Student: The target is a carboxypeptidase regulatory-like domain-containing protein from Gemmata.

Target sequence: MSTDIRLARALALALVPALAAGCTRGEGGHPTAGQVVWSGGQLGGHFVEVTRVDDLSVRGFGTIGPDGRFALERLVDGKTVPGLPPGEYQARLILTDEGDGQAKKPNVPARYLDQKTAGWRVTVPAPGDVTLTVAPK

Starting binder: SVYEMAEEIRKIVENIEELLREARDTEEGRIKIRRLLYIGGMYLEEVREHATPEERRELQDYLDYLEEALRELRRAAQ

Predicted structure:
């Protein structure tokens, strides 16, 4: 049975007024790309997330390709657009249940799943490619 | 703010609906839908974790609606 998602959403939107006073502005984004380096396996299909240290609502996401490369995108109006606002960011890995064609999650050390413990910093604008190295332990 | 994150979830839901109409038959479209579903779920968890008691009370019905919308879209995307 299909719940009419459009009707349910329209009714709910009519009942809940828009609370956002601050629209997410489409600030210019600086291209920010790099790679995750890990000798323990493949991270393709999983994500890198970066969070700006002075404003945790400012975030970027990058899908990791089969070669470990990623390009960071930000959300604008619920869509991902390339680039990040300038600033200092902390990074972490996001492991999905449905990674790039594989159901098993990589056995990445848990420290890299939390930006506070991963030890990764990304400065935007970046002087070059960002390298995020996963240590063996 | 948690209000801005909740509004981003709503926009994500709308974009997934558009992708389901326009691009579900392509591998690229299915990948985009999957990514947005994960991001929406993460934002929902973050709003619930970081909202103050008063913010949670104000957003409770809206967050429940967004959660159900994401759940329905997840099923539709399979």
């Amino acid at each position: 049975m299909s719940t009419d998602i459009r009707l349910a959403r329209a009714l709910a939107l009519a009942l809940v007024p828009a609370l956002a006073a601050g629209c997410t502005r489409g600030e210019g984004g600086h291209p920010t790309a790099g790679q995750v380096v890990w000798s323990g396996g493949q991270l393709g299909g999983h994500f890198v997330e970066v969070t700006r240290v002075d404003d945790l609502s400012v975030r970027g996401f990058g899908t990791i390709g089969p070669d470990g490369r990623f390009a960071l995108e930000r959300l604008v109006d619920g869509k991902t657009v390339p680039g990040l606002p300038p600033g200092e960011y902390q990074a972490r890995l996001i492991l999905t249940d449905e990674g790039d064609g594989q159901a098993k999650k990589p056995n990445v050390p848990a420290r890299y799943l939390d930006q506070k413990t991963a030890g990764w910093r990304v400065t935007v604008p970046a002087p070059g490619d960002v390298t995020l190295t996963v240590a063996p332990k | 703010s948690v209000y801005e994150m909740a509004e981003e979830i709503r926009k994500i839901v709308e974009n997934i609906e558009e992708l389901l109409r326009e691009a579900r038959d392509t591998e690229e479209g299915r990948i985009k839908i999957r990514r947005l579903l994960y991001i929406g779920g993460m934002y929902l968890e973050e709003v619930r974790e970081h909202a103050t008691p008063e913010e949670r009370r104000e957003l409770q019905d809206y967050l429940d609606y967004l959660e159900e919308a994401l759940r329905e879209l997840r099923r539709a995307a399979q």

Tutor: All the structures and binding changes here are computed predictions rather than experimental observations.

Student: What does the first round, N15K with R34K in the binder, do?

Tutor: The pair is predicted to be harmful. N15 hydrogen-bonds to the backbone of target D77 and G78, while R34 only grazes target E98 and G99. The variant has no reliable pose. Losing asparagine's amide may matter, but the two swaps can't be separated.

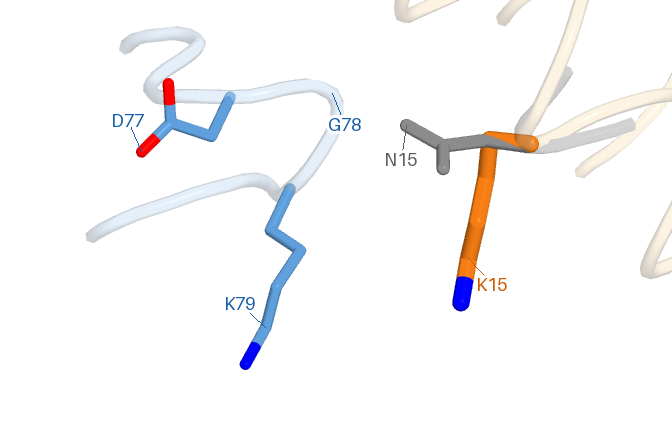
N15K beside target D77, G78 and K79, with the old side chain gray, the new one orange and target residues blue. In every panel, a dashed line is a polar contact in that particular model; the text follows the consensus of the predictions, so the two can differ.

Student: What about Y3E?

Tutor: By the model, that design is far less likely to bind. Y3 has no steady target contact, yet with glutamate there the binder finds no convincing placement. The contacts don't explain it.

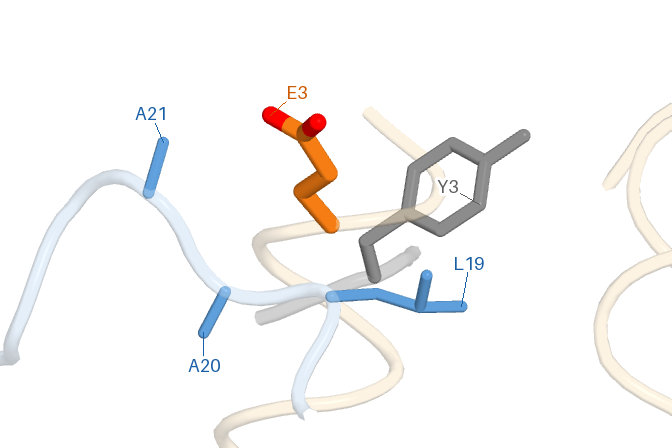
Y3E, laid onto the earlier pose, with target L19, A20 and A21.

Student: And R21E?

Tutor: It is predicted to be harmless. Neither side chain holds onto the target. The pose shifts and binder Y38 loses a hydrogen bond to the target's D97 backbone, at no apparent cost. The starting design remains the current lead.

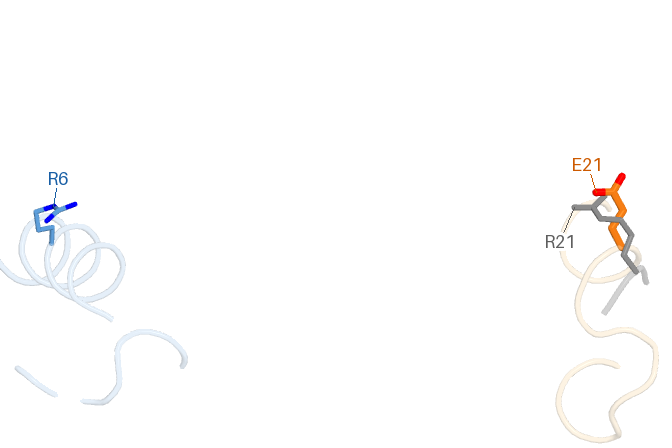
R21E with target R6.

Student: How does E17S fare?

Tutor: The model finds it about as likely to bind, so it isn't kept. Serine gives up a salt bridge to target R9, while binder E8 and Y38 gain packing on target L75 and I94. The bridge seems dispensable.

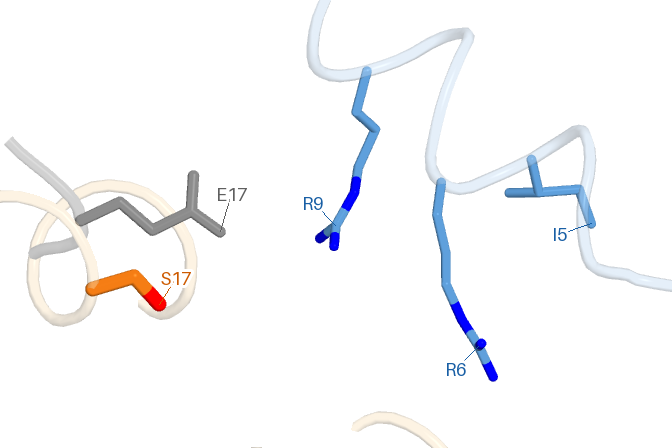
E17S with target I5, R6 and R9.

Student: What happens with R35L?

Tutor: The design becomes far more likely to bind, by the model, and is now the current lead. On the binder's second helix, R35 packs on target F47 and hydrogen-bonds to T63. Leucine trades that bond for packing across target F47, F61 and T80. This aromatic patch of the target's strands probably suits a compact hydrophobic group better than a charge. The pose shifts too, bringing binder I12 against target L75 and binder I31 against T63, though binder Y38 and M42 lose some contacts.

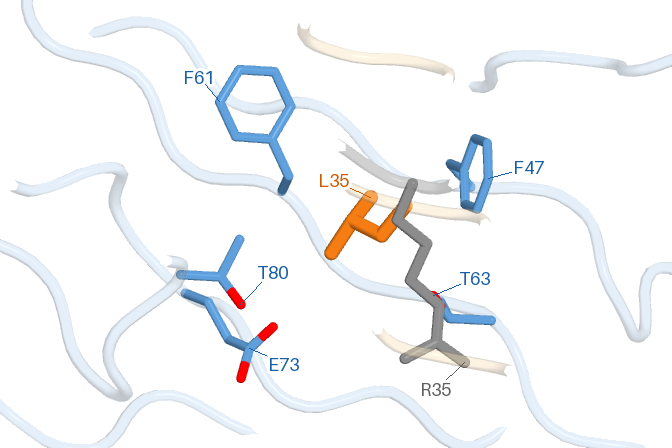
R35L with target F47, F61, T63, E73 and T80.

Student: Does A6I change anything?

Tutor: It is predicted to be neutral, and alanine stays. Neither residue makes steady contact, so the extra bulk has no target surface to cover.

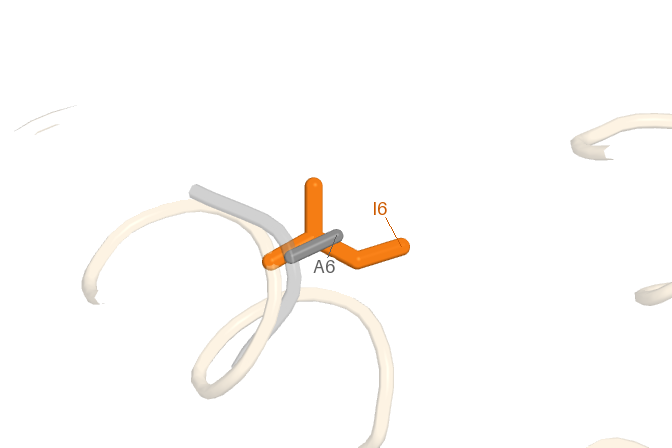
A6I, with the old binder laid onto the new pose and no target residue near enough to draw.

Student: What of E8P with N15R?

Tutor: Together they are predicted to be very harmful. E8 packs on target L75 and D77, and both E8 and N15 hydrogen-bond to the target backbone at D77 and G78. In the shifted pose, proline loses contact and arginine only packs on target G78 and K79. Both residues' bonds to that loop are gone, and proline may also distort the first helix.

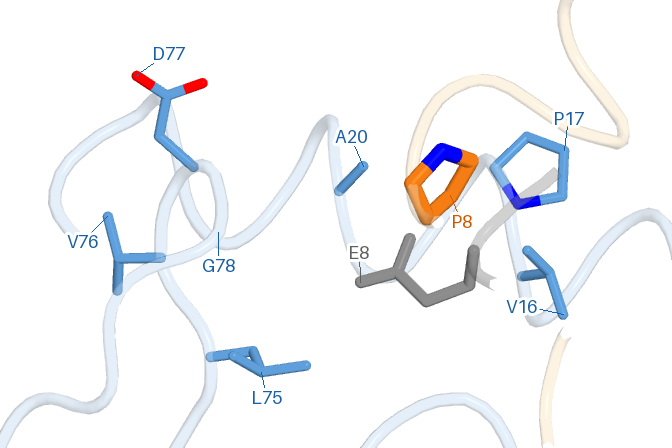
E8P with target L75, V76, D77 and G78, plus V16, P17 and A20.

Student: And E8M with Y38F?

Tutor: This pair is harmless in the prediction, leaving the current lead in place. Methionine keeps the packing on target L75 and D77, losing the hydrogen bonds but also a like-charge encounter with D77, effects that might cancel. Phenylalanine covers target F47 and I94 as tyrosine does, suggesting the hydroxyl isn't essential.

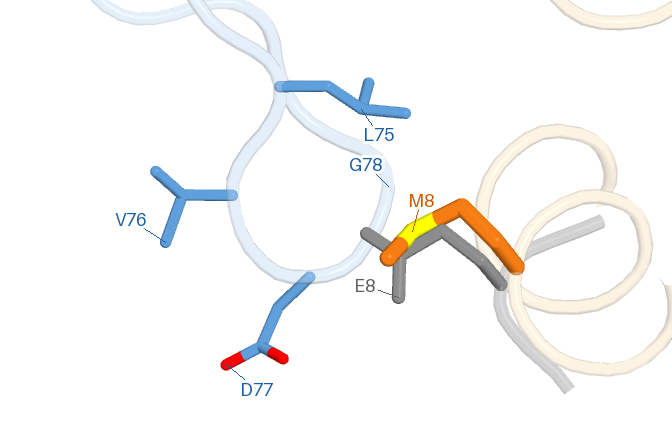
E8M with target L75, V76, D77 and G78.

Student: How about I12M with L35F?

Tutor: That variant is less likely to bind, by the model. M12 still packs on target L75 and G78, and F35 keeps leucine's partners while adding target G62. The contacts show no obvious loss; perhaps one of the new shapes fits less comfortably.

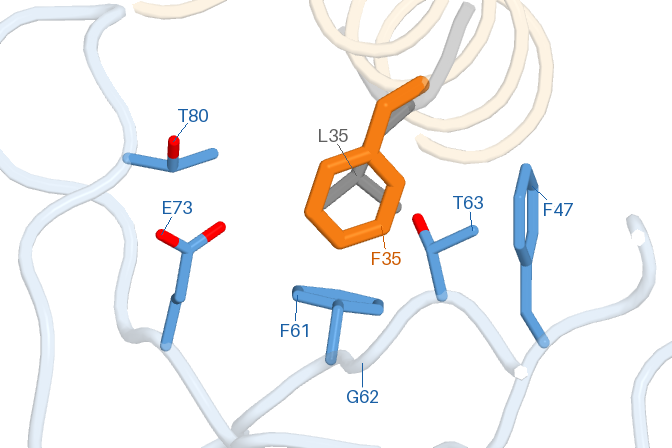
L35F with target F47, F61, G62, T63, E73 and T80.

Student: What do E8I and Y38H do together?

Tutor: The prediction calls them harmful. Isoleucine merely brushes target L75, giving up glutamate's packing and bonds at the loop. Histidine still lies on target F47 and I94, but is rather polar for that surface. Either could be responsible.

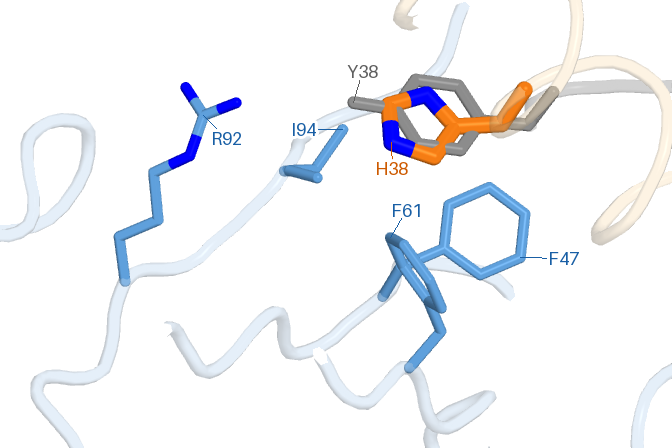
Y38H with target F47, F61, R92 and I94.

Student: And Y43F?

Tutor: It is predicted to be very harmful. Y43 packs on target L75, whereas F43 meets target V16 in a shifted pose. Binder I12 also leaves L75, and binder E8 loses its bond to the target's G78 backbone. The hydroxyl may help set the pose, though it has no evident hydrogen-bond partner.

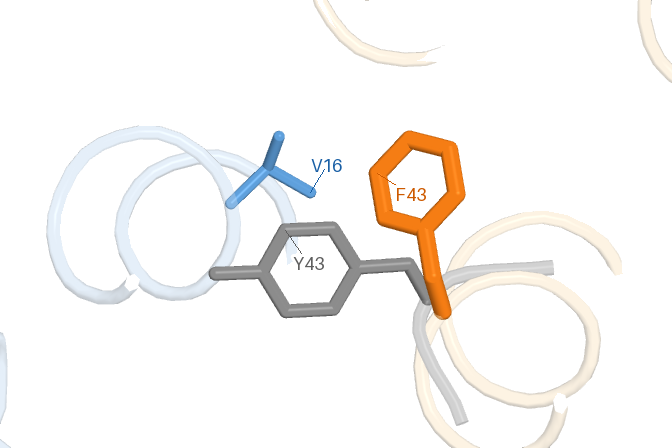
Y43F with target V16, the old binder laid onto the new pose.

Student: What comes of E17R with Y38M?

Tutor: By the model, this design is more likely to bind, and it becomes the current lead. Position 17 has no steady contact before or after. Methionine keeps the packing on target F47 and I94, and the pose adjusts so binder L36 meets target K79. A flexible hydrophobic chain may settle better here than a ring, although E17R could contribute too.

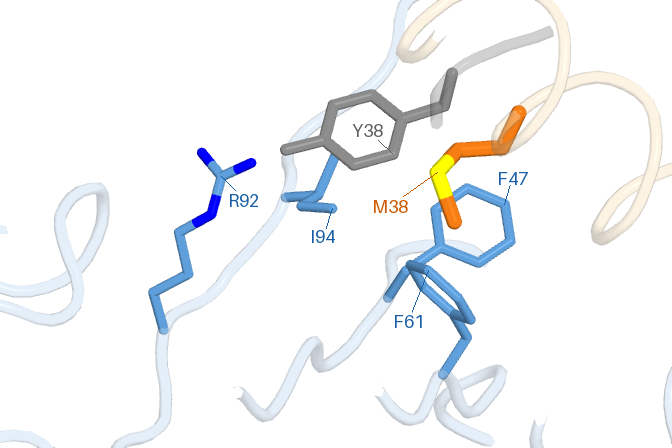
Y38M with target F47, F61, R92 and I94.

Student: What about E4R?

Tutor: The predicted likelihood of binding is about unchanged, so glutamate stays. E4 only skims target P17, and arginine makes no lasting contact. Binder N15 loses packing on target G78 without evident penalty.

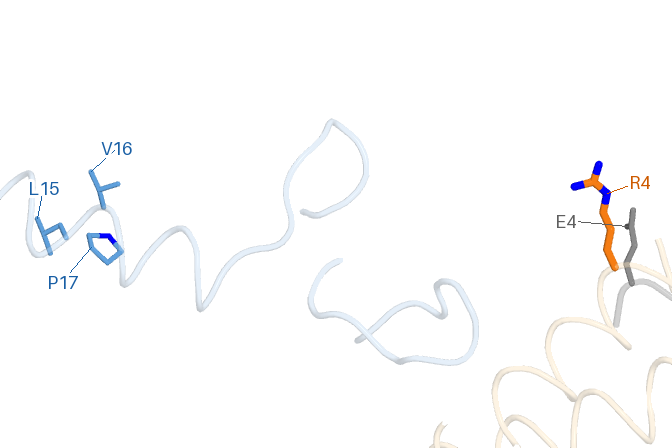
E4R with target L15, V16 and P17.

Student: And M38S?

Tutor: The model makes that binder far less likely to bind. Serine leaves target F47 and scarcely reaches I94. The pose shifts, separating binder I12 from target L75 and breaking binder K32's bond to the target's T80 backbone. Position 38 apparently needs enough nonpolar bulk to cover its patch.

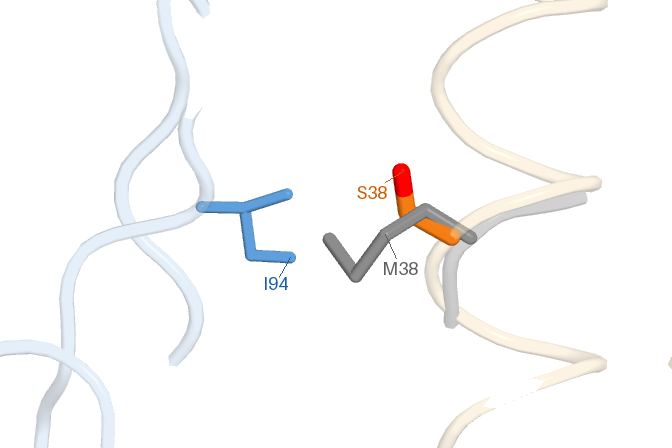
M38S with target I94, the old binder laid onto the new pose.

Student: How do I12M and M38Y fare?

Tutor: They are predicted to be very harmful. Tyrosine adds target F61 to F47 and I94, but the pose moves and M12 hardly reaches target L75 and G78. Binder L36 loses target K79 and T80, and binder Y43 loses L75. Both variants containing I12M suffer, which casts suspicion on it, but it never appears alone.

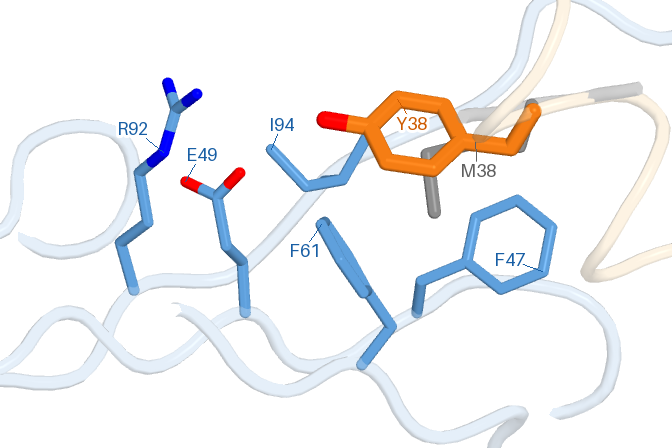
M38Y with target F47, E49, F61, R92 and I94.

Student: What about M5K with D25H?

Tutor: The pair is predicted to be helpful and gives a new current lead. M5 packs on target L13 and L15, whereas lysine sits near the like charge of target R59. Position 25, in a binder loop, makes no steady contact either way, and binder L36 loses target K79. These contacts don't account for the gain.

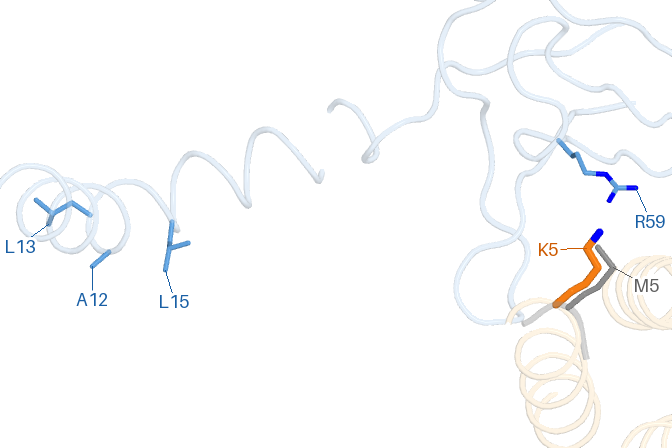
M5K with target A12, L13, L15 and R59.

Student: Which design is best overall?

Tutor: That one, carrying R35L, E17R, Y38M, M5K and D25H. By the model, it is far more likely to bind than the start, and its interface is confidently predicted.

Final binder: SVYEKAEEIRKIVENIRELLREARHTEEGRIKIRLLLMIGGMYLEEVREHATPEERRELQDYLDYLEEALRELRRAAQ

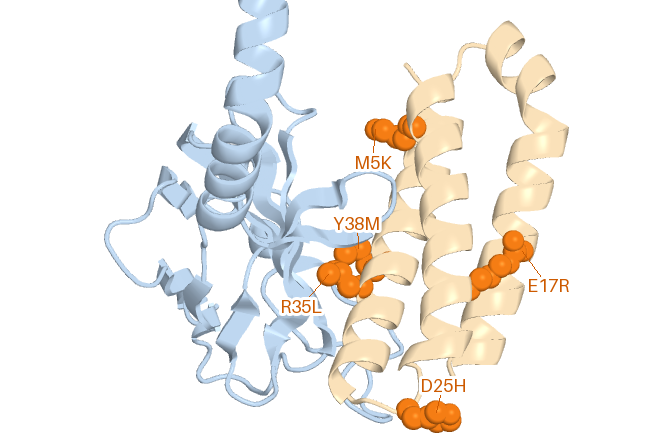
The final complex, with the target pale blue, the binder pale orange and side chains that differ from the start as orange spheres.

Student: So what does this target want from a binder?

Tutor: The predictions favor hydrophobic side chains over the target's F47, F61, L75 and I94. On the binder's second helix, that means leucine at 35, the clearest single gain, and a sizeable nonpolar residue such as methionine at 38, supported by I39, M42 and tyrosine at 43. On the first helix, I12 packs on target L75 and G78, while N15 and E8 hydrogen-bond to the backbone of the D77–G78 loop, though methionine seems tolerated at 8. Salt bridges complete the interface, joining binder K11, K32 and E46 to target D77, E73 and R59, respectively.

The predictions disfavor arginine at 35, serine at 38, phenylalanine at 43 and glutamate at 3. Less certainly, since these come in pairs, they argue against long basic residues at 15, proline or isoleucine at 8, methionine at 12, phenylalanine at 35 and histidine at 38.